# Substitutions in a nanobody designed against a bacterial response regulatory domain-containing protein

The starting design was a nanobody (VHH) modelled against a mostly helical surface of a bacterial response regulatory domain-containing protein, with its CDR loops and part of its framework at the interface. Every structure and binding effect described here was computed, and none was measured.

Target sequence: MNNLKETTVKNILIIEDNENMLRMMSDLLGRAGYSILTATDGVQGLKKFKTHTPDLVITDIIMPDKEGLEVIMELNKQQPRPKVIAVSGGGILEPQTYLSLAKKLGADNTLAKPFRPAELLSLVKQLLA

Starting nanobody sequence: DVQLVESGGGVVQPGGSLRLSCVASGYTSDALISGWYRQAPGKEREKVAHIVESGTTFYADSAKGRFTISRDESKNTVYLQMNSLRPEDTAAYYCRALYYSKNRAYWGQGTLVTVSS

Folding the sequences together gives this model.
């Protein structure tokens, strides 16, 4: 075993209440070689963050129980602080309003739905490089 | 510190209307996002509607076309106008607001809405 060539697999937590979207993002990023954790709401997401301390969190802004905006605010307080991508919900009027709030609360990047899979992958590679 | 107090709940017949109020007191500035949630007995709490500081609104599918969220900044009050109420709307209704200056969200104590035939 050569310790100089040891690689570290980056861990990504995806917080998304839409199961089809969650599966799509998980499959995309898993195939790209990342270790994927999933959560269907902000409460579950924060619990998994504290247990696993992922390198990146991808969170939807609008969720049933705990706002993605509040999730971002709580993540910004963490030590170590993860990288955060905030994703707007589909069909939301004025998504830039919500993305601007996410940036104000500490998101490193934002992404509006609908987005192409390549856009998400590119942002992830940039943030975890 | 911030306190949120809901009022306006009660018992109403199906098809009726209620207006909920959420008054913020203590140290307050404009909330980034204010909203209404509800929890029926034995059910998970769910979002009903929210309004952000710019005035943009969001409604859950169960509320669209029947409920209207609005804000009166001069009174530090957020309203939920609920029309065409159905028995399925029976729940405890909670106000929530996220404040940048406080770096946290606050919940109200809740107000009960019962829609009964």
């Amino acid at each position: 075993m050569n310790n100089l060539k040891e690689t570290t697999v980056k861990n990504i937590l995806i917080i998304e209440d839409n199961e089809n979207m969650l599966r799509m993002m998980s499959d995309l990023l898993g195939r790209a070689g990342y270790s994927i954790l999933t959560a269907t709401d902000g409460v579950q997401g924060l619990k998994k963050f504290k247990t696993h301390t992922p390198d990146l969190v991808i969170t939807d802004i609008i969720m049933p129980d705990k706002e993605g905006l509040e999730v971002i605010m709580e993540l910004n307080k963490q030590q170590p602080r993860p990288k955060v991508i905030a994703v707007s919900g589909g069909g939301i009027l004025e998504p830039q309003t919500y993305l601007s709030l996410a940036k104000k609360l500490g998101a490193d990047n934002t992404l509006a739905k609908p987005f192409r899979p390549a856009e998400l992958l590119s942002l992830v590679k940039q943030l975890l490089a | 510190d911030v306190q949120l107090v809901e009022s306006g709940g009660g018992v109403v017949q199906p098809g009726g209307s209620l207006r909920l109020s959420c008054v913020a007191s203590g140290y307050t500035s404009d909330a980034l996002i204010s909203g209404w949630y509800r929890q029926a007995p034995g059910k998970e709490r769910e979002k009903v509607a929210h309004i952000v500081e710019s005035g943009t609104t969001f409604y859950a599918d169960s509320a669209k076309g029947r409920f209207t969220i609005s804000r009166d900044e001069s009174k530090n009050t957020v309203y939920l106008q609920m029309n065409s109420l159905r028995p399925e709307d029976t729940a405890a209704y909670y106000c929530r607001a996220l404040y940048y200056s406080k770096n946290r969200a606050y919940w109200g104590q809740g107000t009960l809405v019962t829609v009964s035939s």

Residues were numbered sequentially along each chain, without an antibody numbering scheme. The binder's CDR2 lay over target Tyr98, which His50, Val52 and Thr56 all touched. His50 hydrogen-bonded to that tyrosine and Thr56 to target Glu94, while binder Phe58 rested on target Ile62. Leu32 in CDR1 and Tyr100 in CDR3 covered target Lys104 and Leu105, and CDR3 residues Leu98 and Asn103 met target Met73. Salt bridges joined framework Lys47 to target Glu67 and CDR3 Arg96 to target Glu70. This design was the first parent sequence, the best design so far from which each mutant was made.

1. The CDR2 substitutions E53L, S54T and T56S made predicted binding much weaker. In the parent sequence, Glu53 and Ser54 had only grazed the target, whereas Thr56 had packed against target Glu94 and Tyr98. Serine kept the hydroxyl but lacked threonine's methyl group, which may have cost packing. The mutant could not be placed reliably on the target, however, and no one substitution could be blamed.

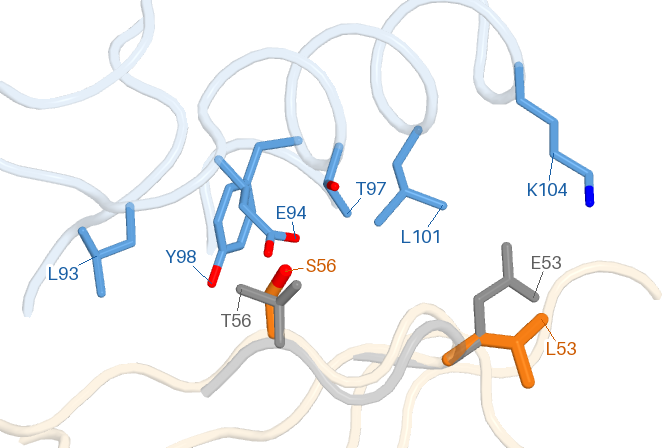
T56S and E53L are shown on the earlier design's pose near target Glu94, Tyr98, Leu101 and Lys104, with old side chains gray, new ones orange and target residues blue. Only one of the repeated predictions is pictured each time, with dashes for its possible hydrogen bonds; some don't hold up in repeat predictions, and the text doesn't count them.

2. With T57H in CDR2 and N103V in CDR3, predicted affinity fell. Binder Thr57 had made only marginal contact with target Tyr98, but Asn103 had lain against target Met73 and Lys77, with a backbone hydrogen bond to the lysine. The mutant's binding geometry was uncertain. A branched, nonpolar valine may have fitted this partly polar site poorly, although the histidine could also have contributed.

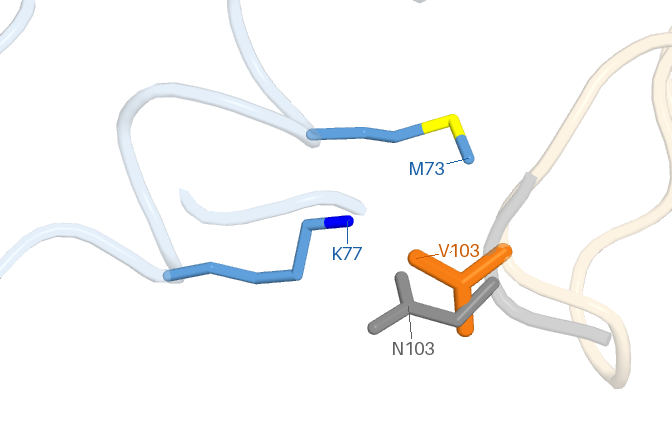
N103V is shown beside target Met73 and Lys77.

3. A mutant combining E53D in CDR2 with N103Q and R104E in CDR3 ranked higher than the parent sequence. Binder Gln103 kept the packing on target Met73 and the backbone hydrogen bond to Lys77, while binder Asp53 and Glu104 stayed at the fringe, like the residues they replaced. The contacts therefore did not explain the gain. One possibility was that exchanging a positive charge for a negative one suited the surroundings of target Lys77. All three substitutions were carried forward.

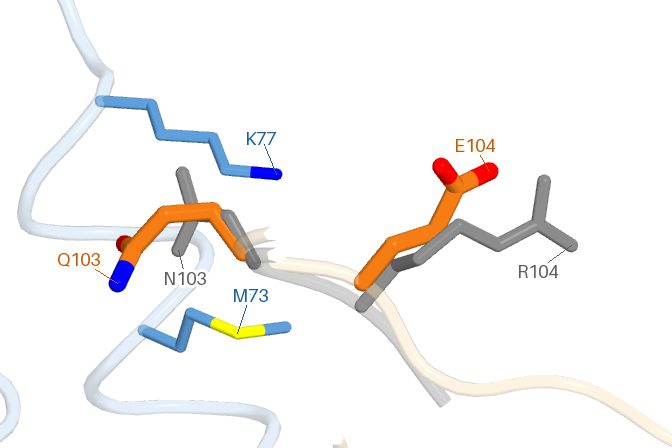
N103Q and R104E are shown with target Met73 and Lys77.

4. Predicted affinity fell sharply with R96L and L98Y, both in CDR3. Binder Arg96 had formed a salt bridge with target Glu70, despite lying near the like charge of target Lys66, and Leu98 had rested against target Met73. No dependable pose emerged for the mutant. Leucine could not supply the ion pair, and tyrosine may have been too bulky beside the methionine, but the effects could not be separated.

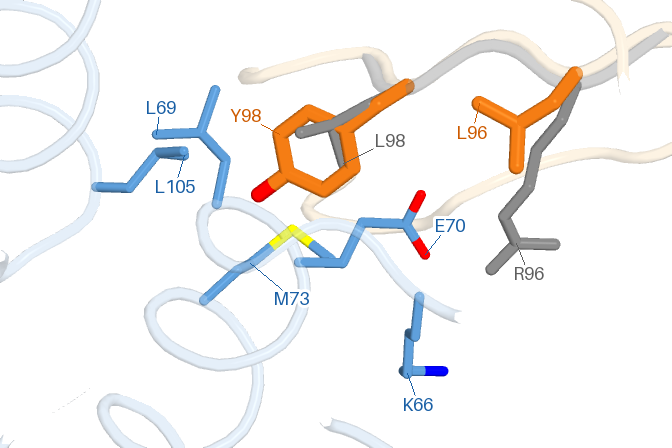
L98Y and R96L are overlaid on the earlier design's pose among target Lys66, Leu69, Glu70, Met73 and Leu105.

5. F58G in CDR2 and Y100L in CDR3 together gave stronger predicted binding. Binder Phe58 had packed against target Ile62, whereas Gly58 lay lightly against the target loop at Ile92 and Leu93. Binder Leu100 reached target Lys104 and Leu105, where the parent's tyrosine had packed only against Lys104. Other contacts shifted too: binder His50 and Thr56 lost their hydrogen bonds, His50 settled on target Ile92, Val52 moved from target Tyr98 to Thr97, and binder Ile33 met target Leu101. Removing the phenyl ring may have let CDR2 approach the hydrophobic loop, though neither substitution was tested alone. This mutant became the parent sequence.

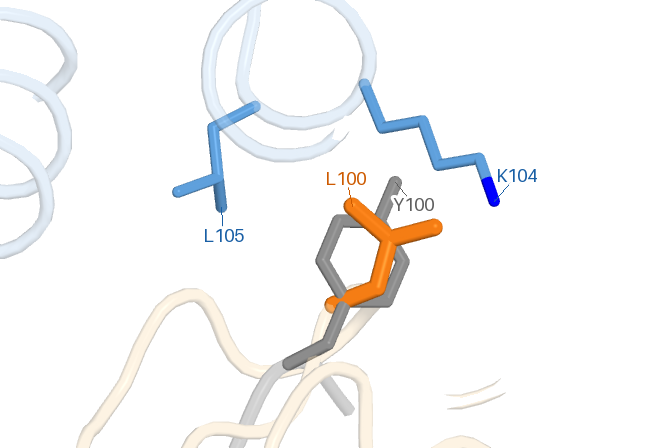
Y100L is shown next to target Lys104 and Leu105.

6. The mutant carrying Y59K in CDR2 with R96G and L98P in CDR3 ranked far lower. Binder Tyr59 had only brushed target Ile92, but Arg96 had by now paired with target Glu67 and Glu70, and Leu98 had sat against target Leu69, Met73 and Leu105. The mutant's position on the target was unresolved. Glycine removed the charge facing the acidic patch, and both glycine and proline may have disturbed the CDR3 backbone.

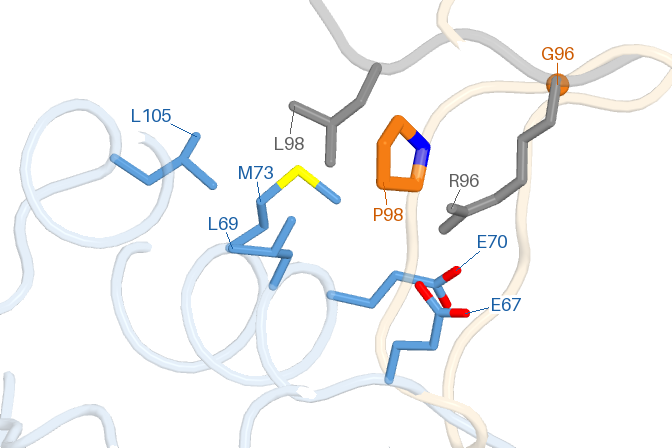
L98P and R96G are placed on the earlier design's pose with target Glu67, Leu69, Glu70, Met73 and Leu105.

7. After V52Y and G58L in CDR2, predicted affinity was much lower. Binder Val52 had fitted against target Thr97 and Leu101, and Gly58 had lain beside target Ile92 and Leu93. Both substitutions added bulk where the chains already met, so crowding was a plausible cause, although there was no trustworthy model of the complex to confirm it.

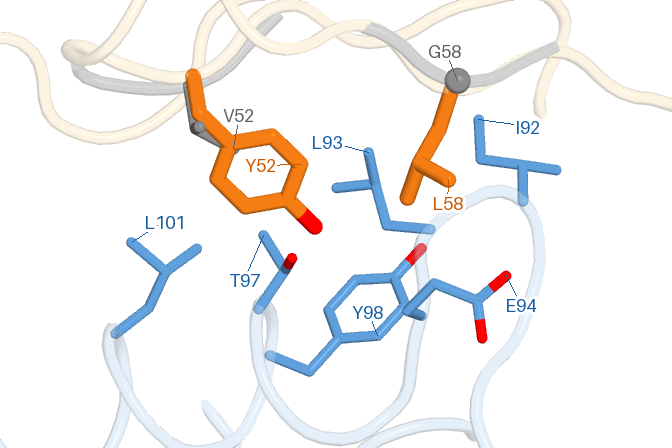
V52Y and G58L are overlaid on the earlier design's pose near target Ile92, Leu93, Thr97, Tyr98 and Leu101.

8. S54E in CDR2 left predicted affinity about the same. Neither serine nor glutamate made a consistent contact with the target, which probably explained why the added charge was tolerated here. Binder Ala105 gained packing against target Glu70 without evident benefit, and the substitution was not kept.

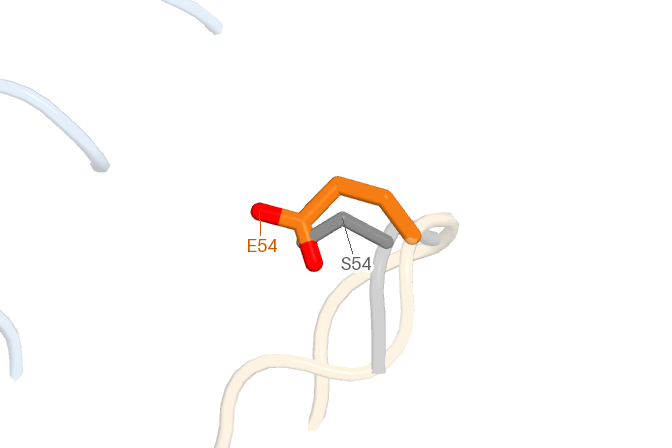
S54E is shown with no target residue close enough to be drawn.

9. Predicted binding was weaker with T57M and Y59V in CDR2 plus L98W in CDR3. The CDR2 positions remained in glancing contact with target Leu93 and Ile92. Binder Trp98 still met target Met73, but lay against Glu67 in place of Leu69 and Leu105, suggesting that the large ring did not fit the hydrophobic site leucine had occupied. New hydrogen bonds, including binder Tyr37 to target Glu67 and binder His50 to target Tyr98, did not make up the difference.

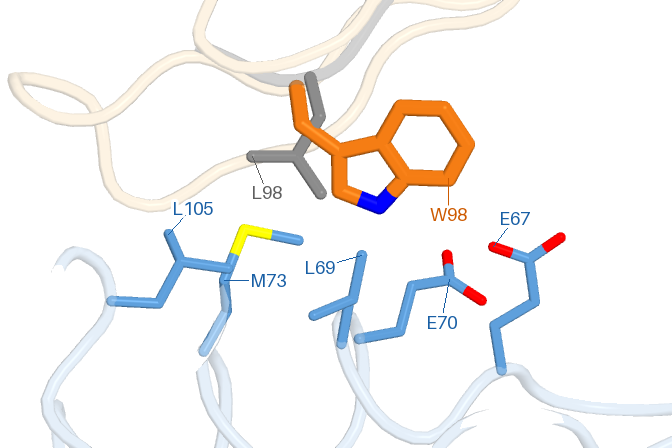
L98W is shown among target Glu67, Leu69, Glu70, Met73 and Leu105.

10. Combining S34A in CDR1, V52T in CDR2 and Q103M in CDR3 lowered predicted affinity greatly. Binder position 34 had no stable contact in either form, and Thr52 kept target Leu101 but lost Thr97. In the parent sequence, Gln103 had hydrogen-bonded to target Asn76 and the backbone of target Leu105. Methionine lacked the amide for those bonds, though it packed against target Met73 and Leu105 and had a backbone hydrogen bond to Lys77. Binder Leu32, Ile33 and His50 also lost packing, so the cause may have been spread across the interface.

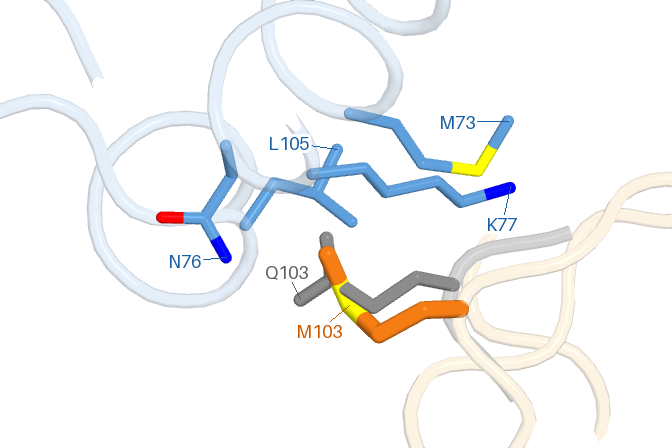
Q103M is shown with target Met73, Asn76, Lys77 and Leu105.

11. Q103V alone, in CDR3, ranked far below the parent sequence. Valine touched target Lys77 but gave up glutamine's hydrogen bonds and its packing against target Met73 and Asn76. Nearby, binder Leu98 and Leu100 lost their hold on target Leu105, and binder Glu104 lost the salt bridge it had made with target Lys77 in the parent. This single substitution suggested that a long side chain with a polar tip helped seat much of CDR3.

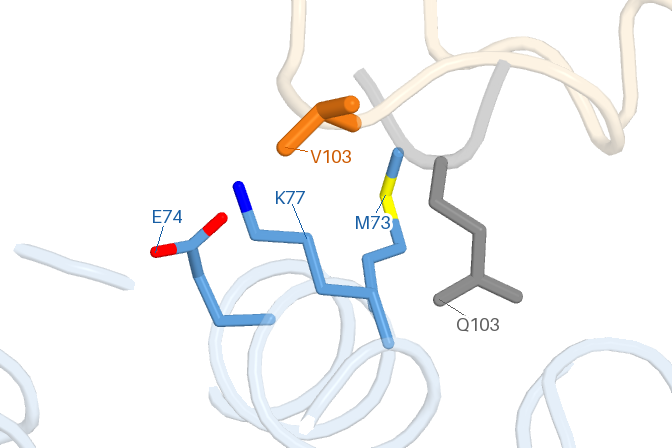
Q103V is shown near target Met73, Glu74 and Lys77, with the old binder laid onto the new pose.

12. With L98I in CDR3, predicted affinity rose. Isoleucine retained leucine's contacts with target Leu69 and Met73 but not Leu105, and binder Ala105 came to rest against target Glu70. The gain belonged to this substitution, although the contacts did not clearly account for it. Branching closer to the backbone may have improved the fit while preserving size and hydrophobicity. Ile98 was carried forward in the parent sequence.

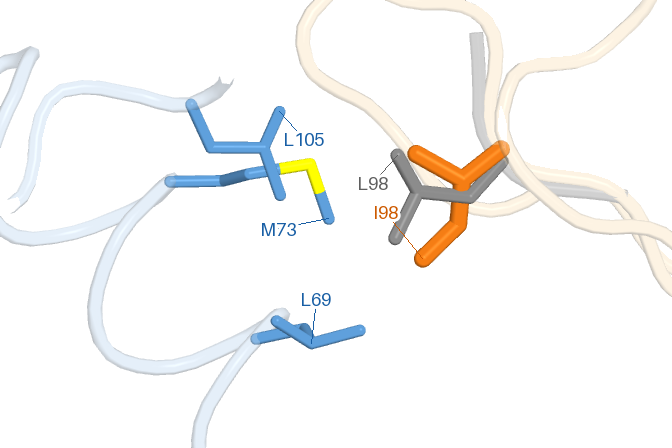
L98I is shown beside target Leu69, Met73 and Leu105.

13. The CDR2 pair S54E and T56I gave much weaker predicted binding. Binder position 54 still made no lasting contact, and Ile56 skimmed target Leu93 and Thr97 just as threonine had. Farther away, binder Ile98 lost its packing against target Leu69. The local contacts offered no explanation for so large a fall, particularly as S54E had been neutral in mutant 8.

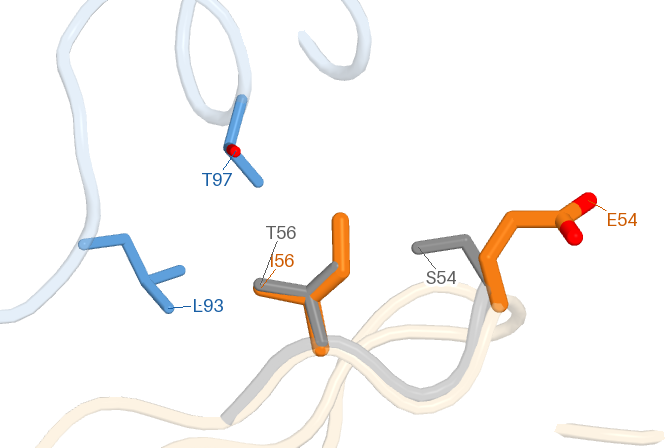
T56I and S54E are shown with target Leu93 and Thr97.

14. When G58N in CDR2 was combined with E104Y in CDR3, predicted affinity fell steeply. Binder Tyr104 only grazed target Met73 and Lys77, whereas glutamate had formed a salt bridge with the lysine. Binder Asn58 lay near target Met63 and Tyr98 instead of Ile92 and Leu93. Binder His50 also left that loop and returned to target Tyr98, Thr56 regained its hydrogen bond to target Glu94, and Ile98 lost target Leu69. The missing ion pair, the shift of CDR2 toward its starting arrangement, or both could have been responsible.

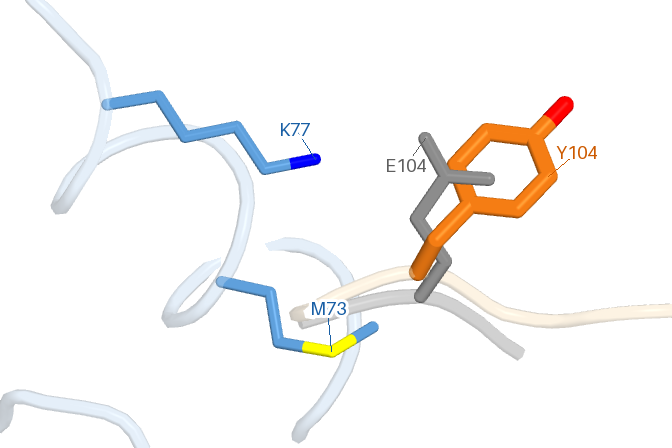
E104Y is shown next to target Met73 and Lys77.

15. A mutant with H50P and G58A in CDR2 ranked about level with the parent sequence. Proline packed against target Ile92 and Leu93 as histidine had, and alanine's methyl group made fuller contact with them than glycine. This loop apparently accepted compact nonpolar groups without needing histidine's ring. The parent sequence was retained.

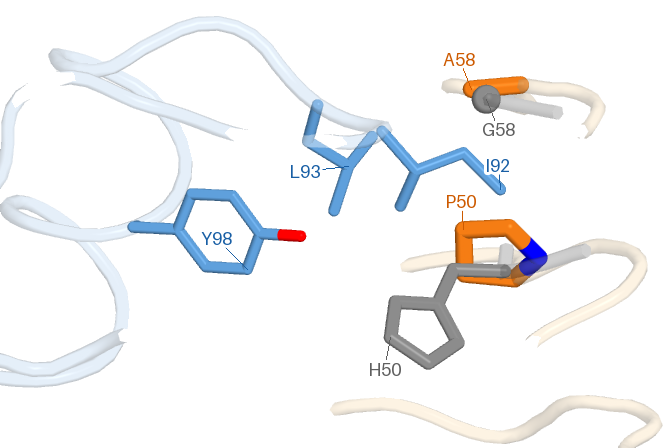
H50P and G58A are shown with target Ile92, Leu93 and Tyr98.

16. T56I alone, in CDR2, left predicted binding essentially unchanged and was not adopted. Like threonine, isoleucine made only light contact with target Leu93 and Thr97. Each substitution in mutant 13 had thus been tolerated separately, although S54E was tested before L98I was introduced. That mutant's fall seemed to depend on the combination or on the sequence background.

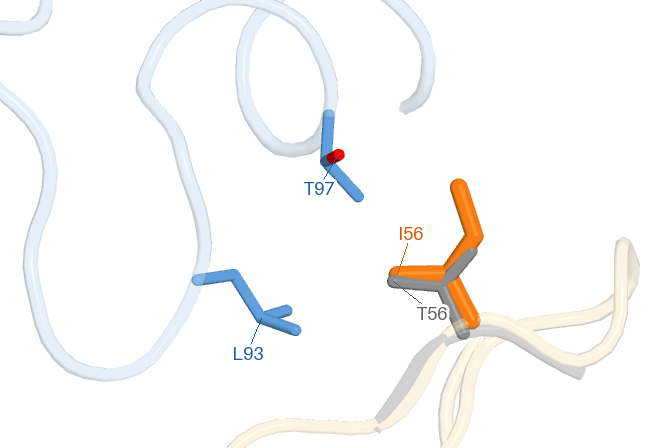
T56I is shown beside target Leu93 and Thr97.

The best design was mutant 12, which carried E53D, F58G, L98I, Y100L, N103Q and R104E. Its predicted affinity was far higher than that of the starting design, and its interface was modelled with confidence.

Final nanobody sequence: DVQLVESGGGVVQPGGSLRLSCVASGYTSDALISGWYRQAPGKEREKVAHIVDSGTTGYADSAKGRFTISRDESKNTVYLQMNSLRPEDTAAYYCRAIYLSKQEAYWGQGTLVTVSS

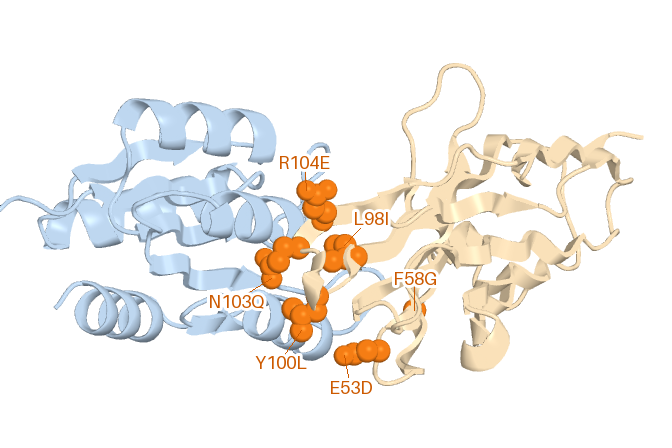
The whole final complex is shown with the target pale blue, the binder pale orange and the side chains that differ from the start as orange spheres.

Overall, the predictions favored a binder with aliphatic side chains against the target's helices and complementary charges around them. In the final model, binder Ile98 covered target Leu69 and Met73, while binder Leu32, Ile33, Val52 and Leu100 shared the surface formed by target Thr97, Leu101, Lys104 and Leu105. Binder Lys47 and Arg96 supplied positive charge to the patch at target Glu67 and Glu70, and binder Asp53 and Glu104 paired with target Lys104 and Lys77, respectively. The clearest preferences, each supported by a single substitution, were isoleucine over leucine at binder position 98 and glutamine over valine at 103, where the amide could reach target Asn76. Combined substitutions also pointed to glycine or alanine at binder position 58, with histidine or proline at 50, against target Ile92 and Leu93.

The predictions disfavored mutants that removed binder Arg96 or Glu104, put an aromatic residue or proline at 98, made 103 nonpolar, replaced Val52, or enlarged 58 beyond alanine, although most of those changes were tested only alongside others. Restoring the hydrogen bond to target Tyr98 never accompanied higher predicted affinity, and peripheral substitutions that were neutral separately were not always tolerated together.